# Designing a nanobody against a bacterial DUF3768 protein

The target was a bacterial DUF3768 domain-containing protein: MNTEEITKIAALNDEYRRGTRFTVTRGVQEVIDFLGLIQAVRDYANFNEDNDPYGEHAFGKLDWYEETIYWKIDYYDQMLETWHSPLSPDCHRVLTIMLAEEY

The starting binder was this nanobody, with residues numbered sequentially along each chain: QVQLVESGGGSVQPGESLRLSCQASGRVDIVLLMAWYRQAPGKQRELVARININGRTEYGDSAWGRFTISRDNTRNTVYLQMTSLNVEDTAVYYCNGRTPDLFSRGKTKSYWGRGTQVTVSS

In silico complex, binder last:
């Protein structure tokens, strides 16, 4: 995959993450300041070569009070059943936010 | 861990209607896709209908036009409304749920209920 394609994927993932659609696990629903956490995920920008080696902006880790939080974007077909190309216009993203201990 | 429990099966006459329910429990917060499958004796299990968390539906050939799938996310329940039933609809109906695999990107885990019998006979 070339640099132009990777940059486009990252932009699409950033746009999606900053939107209104997400799935949270039970543990995440119980954290201190849940709405603040959702906003922190939207604002996440701590990407580097170590934590984002492919440059796709599809996974992140942040500390939230006493919890470690992971978030990820998966790429699915329209039914949300199987993998679909992140550059396809038919790709449906799912953002999942979870506790590290749930991972 | 998602557990699925079907209900609403039974015996009916041709032309009658029946409503199946499947209640999910456990980690239902991440169930992206729920479906009904059926298996008649001597036949392969086939898709009847499926619905994702966004309300998008797909129907198998045997169900098209007669069955409606719906989902109540607040009750973690999926329904199958079956109308104009005929003898060929006799089968065990199974609920299926899929979640993201939290340990792998782009993969899902599949969970099955025990099934509920539907019998259509005069």
């Amino acid at each position: 995959m070339n640099t132009e394609e990777i940059t486009k994927i990252a932009a699409l993932n950033d746009e999606y993450r900053r939107g209104t659609r997400f799935t949270v696990t039970r543990g995440v629903q119980e954290v201190i300041d849940f709405l603040g956490l959702i906003q922190a995920v939207r604002d996440y920008a701590n990407f580097n070569e170590d934590n984002d080696p492919y440059g796709e902006h599809a996974f992140g880790k942040l500390d939230w009070y006493e919890e470690t939080i992971y978030w990820k974007i998966d790429y699915y077909d329209q039914m949300l059943e199987t993998w679909h190309s992140p550059l396809s216009p038919d790709c449906h993203r799912v953002l999942t936010i979870m506790l590290a201990e749930e991972y | 861990q998602v557990q699925l429990v079907e209900s609403g099966g039974g015996s009916v006459q041709p032309g009658e209607s029946l409503r199946l329910s499947c209640q999910a429990s456990g980690r239902v917060d991440i169930v992206l896709l729920m479906a009904w499958y059926r298996q008649a004796p001597g036949k392969q299990r086939e898709l009847v209908a499926r619905i994702n968390i966004n309300g998008r539906t797909e129907y198998g050939d045997s169900a098209w036009g007669r069955f409606t799938i719906s989902r109540d996310n607040t009750r973690n329940t999926v329904y199958l409304q079956m109308t104009s039933l005929n003898v060929e609809d006799t089968a065990v109906y199974y609920c299926n749920g899929r979640t993201p695999d939290l340990f792998s990107r782009g993969k899902t885990k599949s969970y099955w209920g025990r099934g509920t019998q539907v019998t259509v006979s005069s």

Every structure and outcome here reflects how a prediction model saw the interface, and none was measured in a lab.

## Round 1: Asn52Arg and Arg105Lys

The binder's Asn52, in CDR2, hydrogen-bonded to the backbone of target Gln78 and rested against target Met79 and Leu80. In CDR3, Arg105 formed a salt bridge with target Glu56 and a hydrogen bond to the backbone of target Ile73.

The Asn52Arg/Arg105Lys variant was predicted to bind far less strongly, so the starting design remained the current lead. The model could not place the variant with confidence. Lysine kept the positive charge, which made the long arginine at 52 the likelier culprit, though the pair left that unresolved.

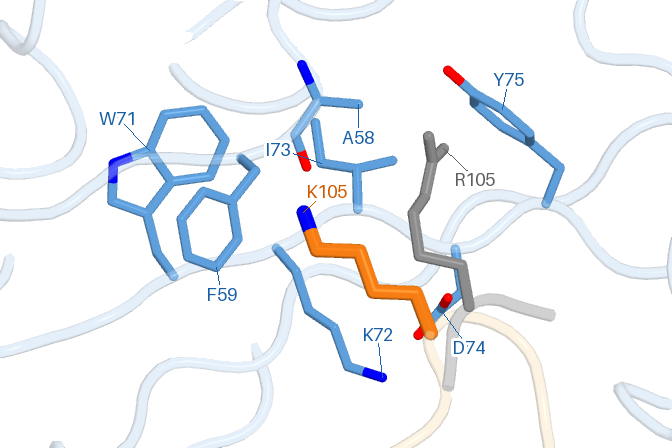
Arg105Lys overlaid on the earlier design's pose, with the old side chain gray, the new one orange, and target residues including Lys72, Ile73 and Tyr75 blue. Each close-up shows one of several predicted models, with close polar atoms joined by dashes; the text goes by what most predictions agree on, which may be fewer bonds.

## Round 2: Phe103Gly and Thr108Gln

Both substitutions fell in the binder's CDR3, where Phe103 leaned on target Tyr103 and Thr108 on target Tyr76.

With Phe103Gly and Thr108Gln, the nanobody was expected to hold the target more tightly, and it became the current lead. Gly103 only grazed target Tyr103, while Gln108 kept the Tyr76 contact and hydrogen-bonded to the backbone of target Leu80. Binder Asn52 gained a hydrogen bond to the backbone of target Met79, and binder Leu102 reached target Glu102. Glutamine's longer reach may have helped, or glycine may have let the loop settle.

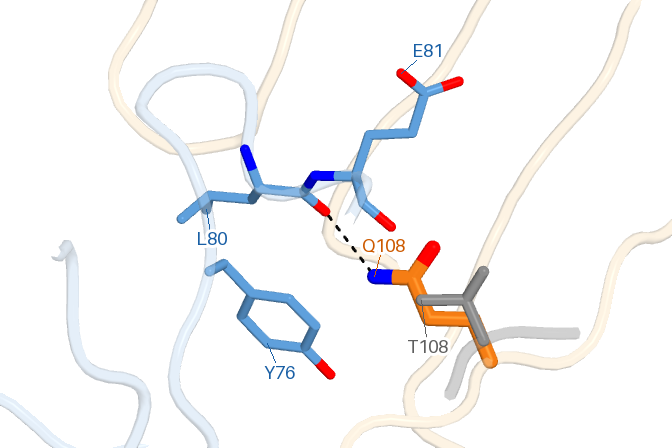
Thr108Gln beside target Tyr76, Leu80 and Glu81.

## Round 3: Arg56Leu and Gln108Phe

Binder Arg56, in CDR2, lay along target Gln78 and Met79, hydrogen-bonding to the former. Binder Gln108 linked target Tyr76 and the Leu80 backbone.

Relative to the current lead, Arg56Leu with Gln108Phe made the modelled interaction far weaker, and both were dropped. Leu56 retained the packing and Phe108 touched target Tyr76, Leu80 and Glu81, but neither side chain could hydrogen-bond. CDR1 also shifted, gaining target Val24 while losing contact with target Thr23 and Tyr76. The new packing apparently did not repay these losses.

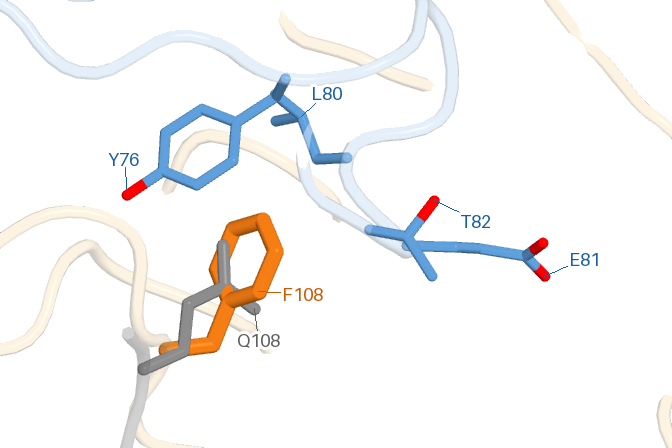
Gln108Phe with target Tyr76, Leu80, Glu81 and Thr82.

## Round 4: Asn52Tyr

In the current lead, binder Asn52 hydrogen-bonded to the target backbone at Gln78 and Met79 while nestling against Met79 and Leu80.

Asn52Tyr sent predicted binding sharply down from the current lead and was discarded. No reliable binding arrangement emerged. A bulky ring probably could not fit where the small amide had approached the backbone, and this time the loss belonged to position 52 alone.

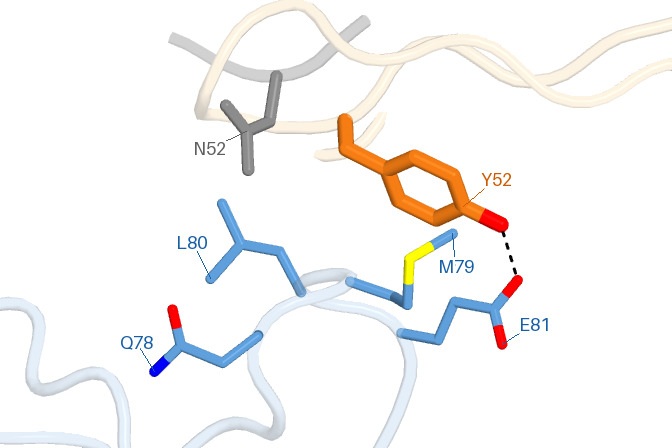
Asn52Tyr next to the target stretch from Gln78 to Glu81.

## Round 5: Leu102Lys and Gln108Leu

In the binder's CDR3, Leu102 sat against target Met98 and Glu102, and Gln108 met target Tyr76 and the Leu80 backbone.

The Leu102Lys/Gln108Leu variant was computed to bind much less strongly and was set aside. Its placement was too uncertain to read contacts from. Lysine might seem a natural partner for target Glu102, but a charge beside the nonpolar Met98 could have been costly, as could removing the polar group at binder position 108.

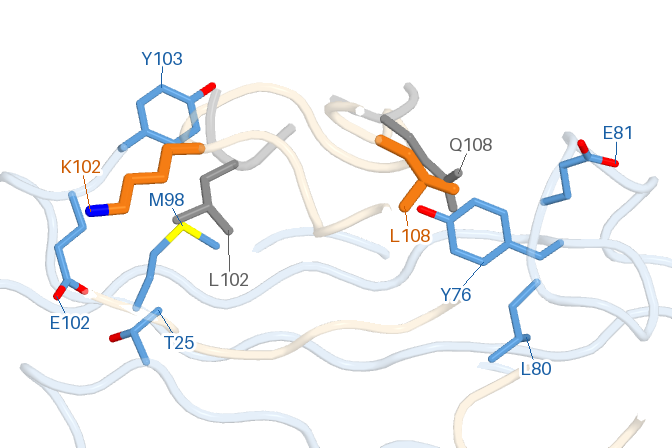
Leu102Lys and Gln108Leu superimposed on the earlier design's pose, near target Tyr76, Leu80, Met98 and Glu102.

## Round 6: Glu58Leu

The binder's Glu58, in CDR2, packed against target Met79.

Carrying Glu58Leu, the nanobody was predicted to grip the target far more loosely, and the current lead stood. The model found no convincing way to dock it. Leucine ordinarily suits a methionine neighbor, so the contacts did not explain this result. One guess is that the glutamate helped organize the binder's nearby positive side chains.

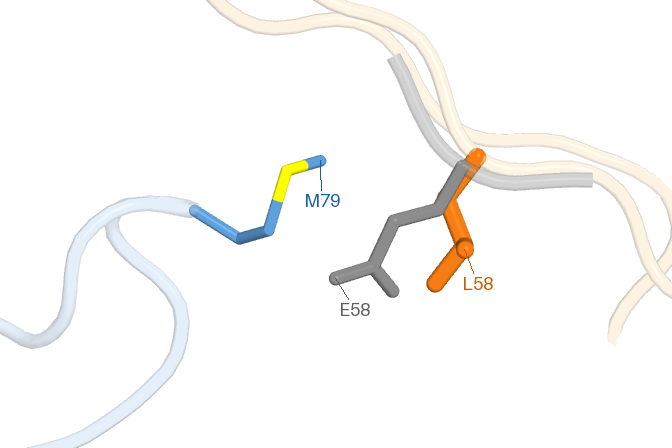
Glu58Leu alongside target Met79.

## Round 7: Leu33Arg and Pro100Asp

Binder Leu33, in CDR1, rested on target Glu81, while Pro100 in CDR3 only brushed target Tyr76 and Thr96.

Compared with the current lead, Leu33Arg and Pro100Asp left the computed interaction much weaker, and neither was kept. The complex could not be modelled with confidence, despite the prospect of pairing arginine with target Glu81. Arginine may have crowded the site, or replacing proline may have loosened the loop and brought a negative charge near target Asp74.

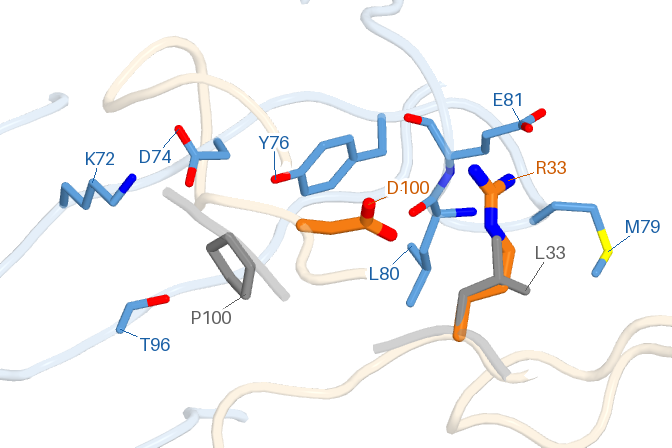
Leu33Arg and Pro100Asp laid over the earlier design's pose, with target Asp74, Tyr76, Glu81 and Thr96.

## Round 8: Arg98Lys and Gln108Ile

Arg98, in the binder's CDR3, hardly reached target Glu81. Binder Gln108 still touched target Tyr76 and hydrogen-bonded to the Leu80 backbone.

With Arg98Lys and Gln108Ile, expected binding fell far below that of the current lead, which stayed in place. Lys98 packed against target Glu81, and Ile108 kept the Tyr76 contact without the hydrogen bond. Binder Asn52 also lost its hold on target Met79. Every hydrophobic replacement at 108 had now accompanied a large drop, suggesting a preference for polarity, although none was tested alone.

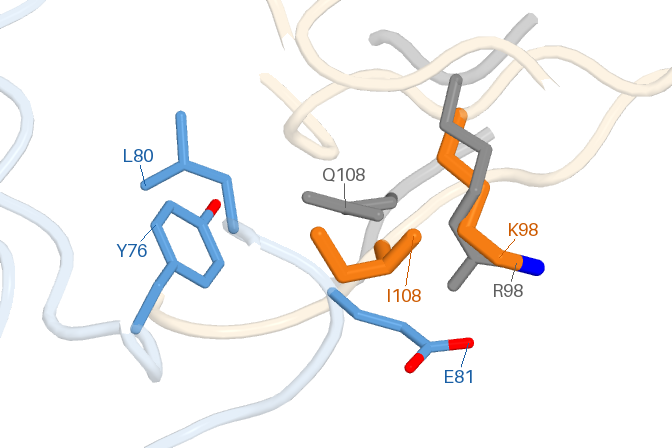
Gln108Ile and Arg98Lys around target Tyr76, Leu80 and Glu81.

## Round 9: Asn54Tyr and Arg56Lys

In the current lead's CDR2, Asn54 made only glancing contact with target Leu80. Binder Arg56 covered target Gln78 and Met79 and hydrogen-bonded to Gln78.

The Asn54Tyr/Arg56Lys variant was predicted to bind more strongly and took over as the current lead. Tyr54 packed against target Arg21 and Leu80. Lys56 preserved the packing but not the hydrogen bond, and binder Asn52 lost its bond to the target Met79 backbone. A broad ring filling underused space was a plausible explanation, though lysine's share could not be separated.

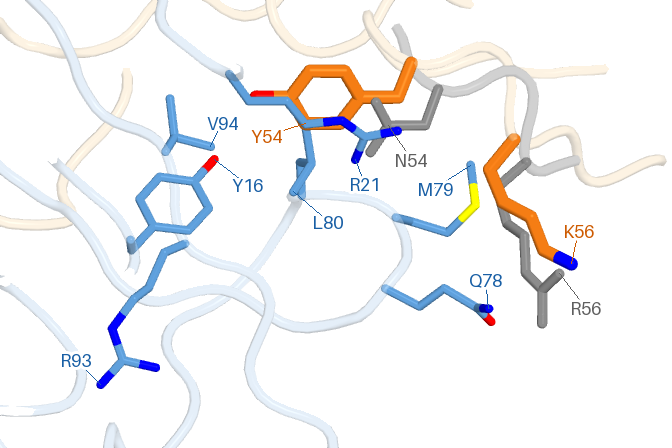
Asn54Tyr and Arg56Lys with target Arg21, Gln78, Met79 and Leu80.

## Round 10: Leu32Gly

The binder's Leu32, in CDR1, pressed against target Tyr76.

With Leu32Gly, the nanobody was modelled as holding the target much more loosely, so leucine stayed. The variant had no dependable position on the target. Removing the side chain probably left a gap in the hydrophobic packing, and glycine may also have made CDR1 too flexible.

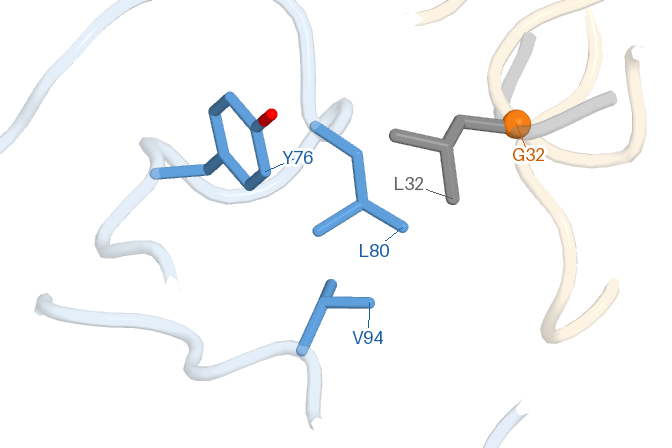
Leu32Gly mapped onto the earlier design's pose, beside target Tyr76, Leu80 and Val94.

## Round 11: Gly106Asn

Gly106, in the binder's CDR3, used its backbone to hydrogen-bond to target Asp74.

Relative to the current lead, Gly106Asn strengthened the predicted interaction, and it was carried forward. Asn106 kept that bond, added another to the backbone of target Tyr75 and packed against target Trp83. Neighboring binder Arg105 also settled against Tyr75. The gain belonged to this substitution alone, probably because a short amide could make new contacts without disturbing the existing backbone bond.

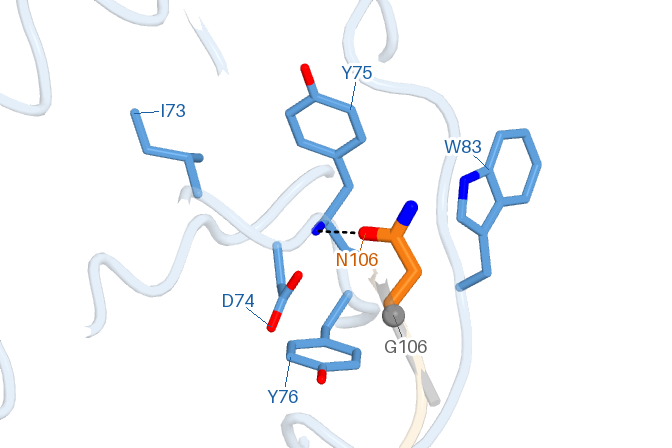
Gly106Asn among target Asp74, Tyr75, Tyr76 and Trp83.

## Round 12: Asp29Leu and Gln108Thr

Binder Asp29, in CDR1, touched target Thr25 and hydrogen-bonded to the target Arg26 backbone, but sat near the like charge of target Glu102. Binder Gln108, partner of target Tyr76 and Leu80, reverted to its original threonine.

Asp29Leu with Gln108Thr left computed binding roughly flat, and the current lead was retained. Leu29 rested on target Arg26, while Thr108 kept only target Tyr76. Relief of charge repulsion may have offset the lost hydrogen bonds, or those bonds may simply have mattered little.

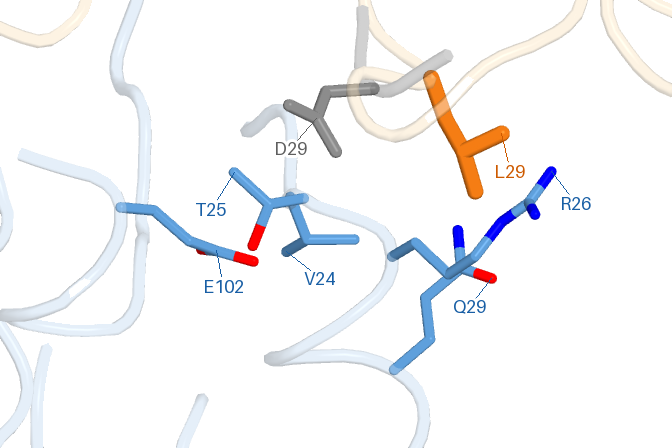
Asp29Leu near target Thr25, Arg26 and Glu102.

## Round 13: Ile51Thr and Arg105Lys

Ile51, in the binder's CDR2, scarcely met target Met79. Binder Arg105 paired with target Glu56, hydrogen-bonded to the target Ile73 backbone and lay against target Tyr75.

The Ile51Thr/Arg105Lys variant was expected to bind about as strongly as the current lead and was not adopted. Thr51 remained peripheral, and Lys105 kept only the salt bridge, while CDR1 and CDR2 picked up contacts elsewhere. Charge thus seemed the main requirement at 105, which also pointed toward Asn52Arg as the trouble in round 1.

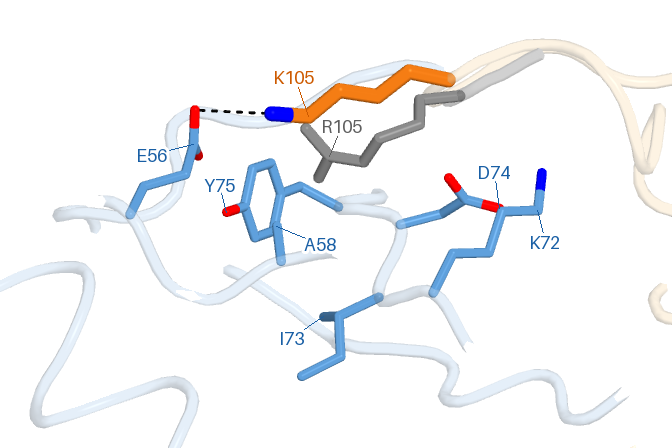
Arg105Lys with target Glu56, Ile73 and Tyr75.

## Round 14: Asp29Thr

This substitution changed only binder Asp29, which contacted target Thr25 and the Arg26 backbone close to target Glu102.

Bearing Asp29Thr, the nanobody was predicted to bind much like the current lead, so aspartate remained. Thr29 merely skimmed target Val24, Thr25, Arg26 and Gln29. As in round 12, the aspartate's favorable contacts and its repulsion appeared either minor or evenly balanced.

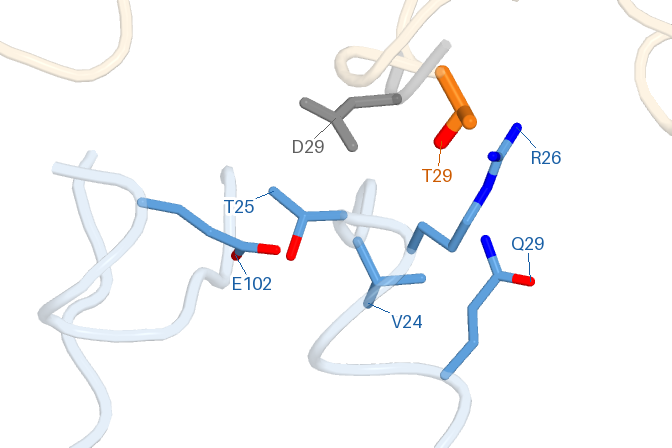
Asp29Thr beside target Val24, Thr25, Arg26, Gln29 and Glu102.

## Round 15: Asn52Leu and Lys107Phe

Binder Asn52 hydrogen-bonded to the target Gln78 backbone and touched target Met79 and Leu80. In CDR3, Lys107 had only a faint contact with target Tyr76.

Against the current lead, Asn52Leu and Lys107Phe made the modelled interaction far weaker, and both were left behind. Phe107 formed a hydrogen bond to target Tyr76 through its own backbone. Leu52 preserved the packing but lost the Gln78 bond, and binder Asp29 lost its contacts. Since leucine resembles asparagine in size, the missing amide was a reasonable suspect, though Phe107 could have contributed.

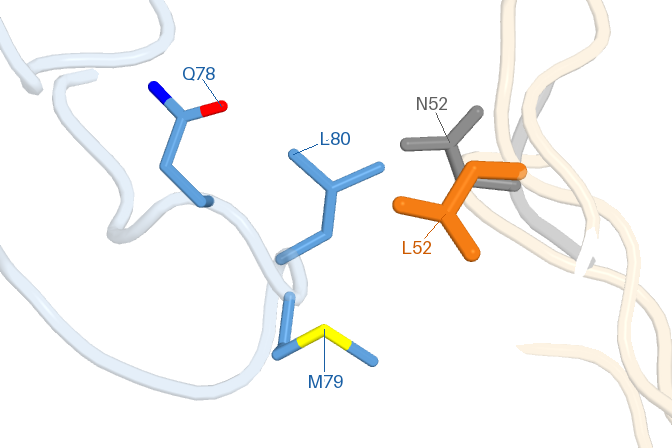
Asn52Leu against target Gln78, Met79 and Leu80.

## Round 16: Arg27Val and Tyr54Ile

Arg27, in the binder's CDR1, had no consistent target contact, whereas binder Tyr54 lay against target Arg21 and Leu80.

Arg27Val with Tyr54Ile brought predicted binding down from the current lead, and the pair was dropped. Val27 made a hydrogen bond with target Arg26, backbone to backbone, and Ile54 touched target His92 in place of Arg21 and Leu80. The smaller, branched side chain probably could not span the surface the ring had covered, although the rearranged CDR1 contacts might also have mattered.

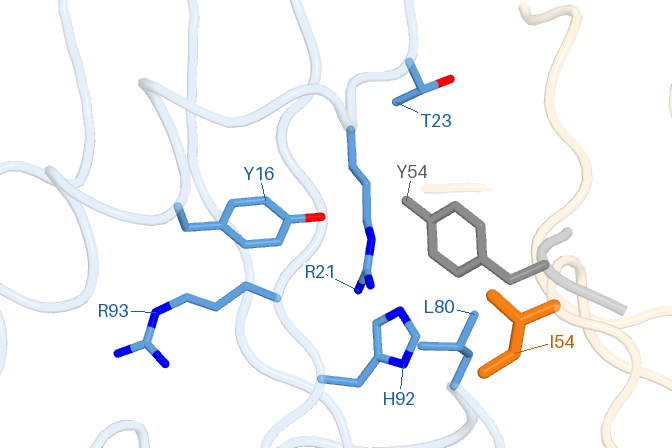
Tyr54Ile with target Arg21, Leu80 and His92.

## Round 17: Asn52Gly and Arg105Gln

Binder Asn52 engaged the target loop from Gln78 to Leu80, and binder Arg105 engaged target Glu56, Ile73 and Tyr75.

The Asn52Gly/Arg105Gln variant was computed to bind far less strongly, leaving the current lead unchanged. Gly52 retained just a trace of contact with target Leu80, and Gln105 rested on target Lys72 with no salt bridge. Binder Tyr54 also came away from Leu80. Losing either the amide at 52 or the charge at 105 could have explained the drop.

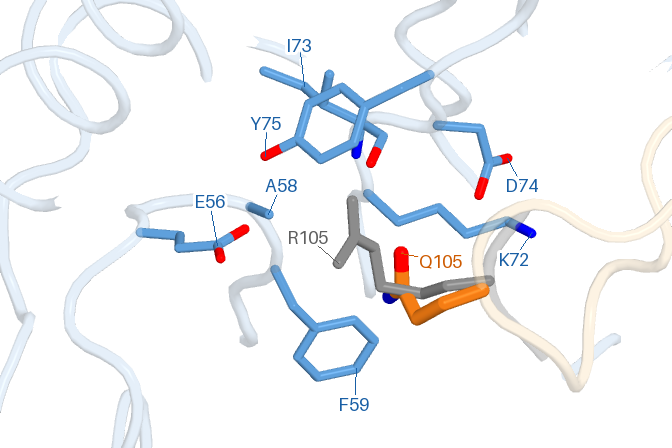
Arg105Gln near target Glu56, Lys72, Ile73 and Tyr75.

## Round 18: Arg50Lys and Tyr54Phe

In the binder's CDR2, Arg50 touched target Met79 and formed a salt bridge with target Glu81, while Tyr54 covered target Arg21 and Leu80.

With Arg50Lys and Tyr54Phe, the nanobody was expected to hold the target about as tightly as the current lead, which was kept. Lys50 reproduced arginine's contacts, and Phe54 kept tyrosine's while adding target His92. The positive charge and the aromatic ring seemed to matter more than the exact residues supplying them.

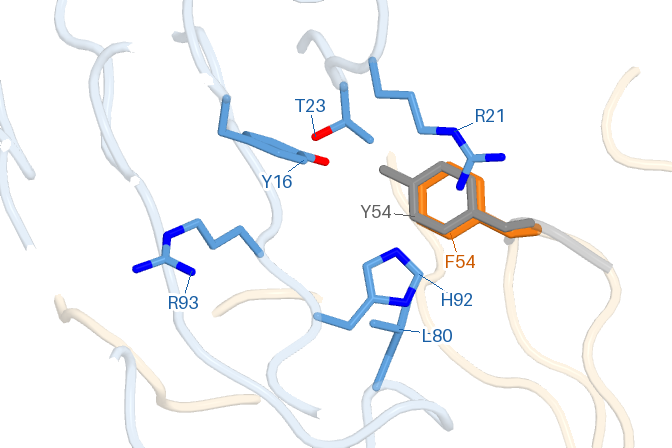
Tyr54Phe among target Arg21, Leu80 and His92.

## The final design

The best design overall came from round 11: QVQLVESGGGSVQPGESLRLSCQASGRVDIVLLMAWYRQAPGKQRELVARINIYGKTEYGDSAWGRFTISRDNTRNTVYLQMTSLNVEDTAVYYCNGRTPDLGSRNKQKSYWGRGTQVTVSS

It carried Asn54Tyr, Arg56Lys, Phe103Gly, Gly106Asn and Thr108Gln. It was predicted to bind far more strongly than the starting nanobody, with a confidently modelled interface.

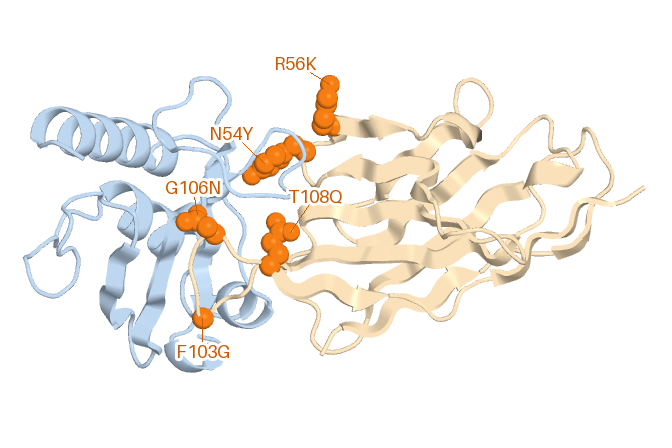
The whole final complex, with the target pale blue, the binder pale orange and the side chains that differ from the start as orange spheres.

## What this target wants from a binder

The predictions favored a close fit around the target loop from Gln78 to Glu81. Binder position 52 did best as asparagine, small and able to hydrogen-bond to the backbone. Every variant replacing it fared far worse, though only tyrosine was tried alone. Nearby, the favored binder had a positive residue at 50 facing target Glu81, glutamate at 58 and lysine or arginine at 56 against target Met79, and an aromatic ring at 54 across target Arg21 and Leu80.

Along the target strand from Lys72 to Tyr76, the models favored CDR3 backbone hydrogen bonds, supported by binder Asn106 reaching target Tyr75 and Trp83, a positive residue at 105 for target Glu56, and glutamine or threonine at 108. The binder's leucines at 32, 33 and 102 supplied packing, with the clearest evidence for Leu32 on target Tyr76. Binder position 29 was forgiving.

The predictions argued most directly against a bulky ring at binder position 52, glycine at 32 and leucine at 58. Less certainly, because the substitutions came in pairs, they also disfavored hydrophobic residues at 108, new charges at 33, 100 or 102, and losing the ring at 54 or the charge at 105.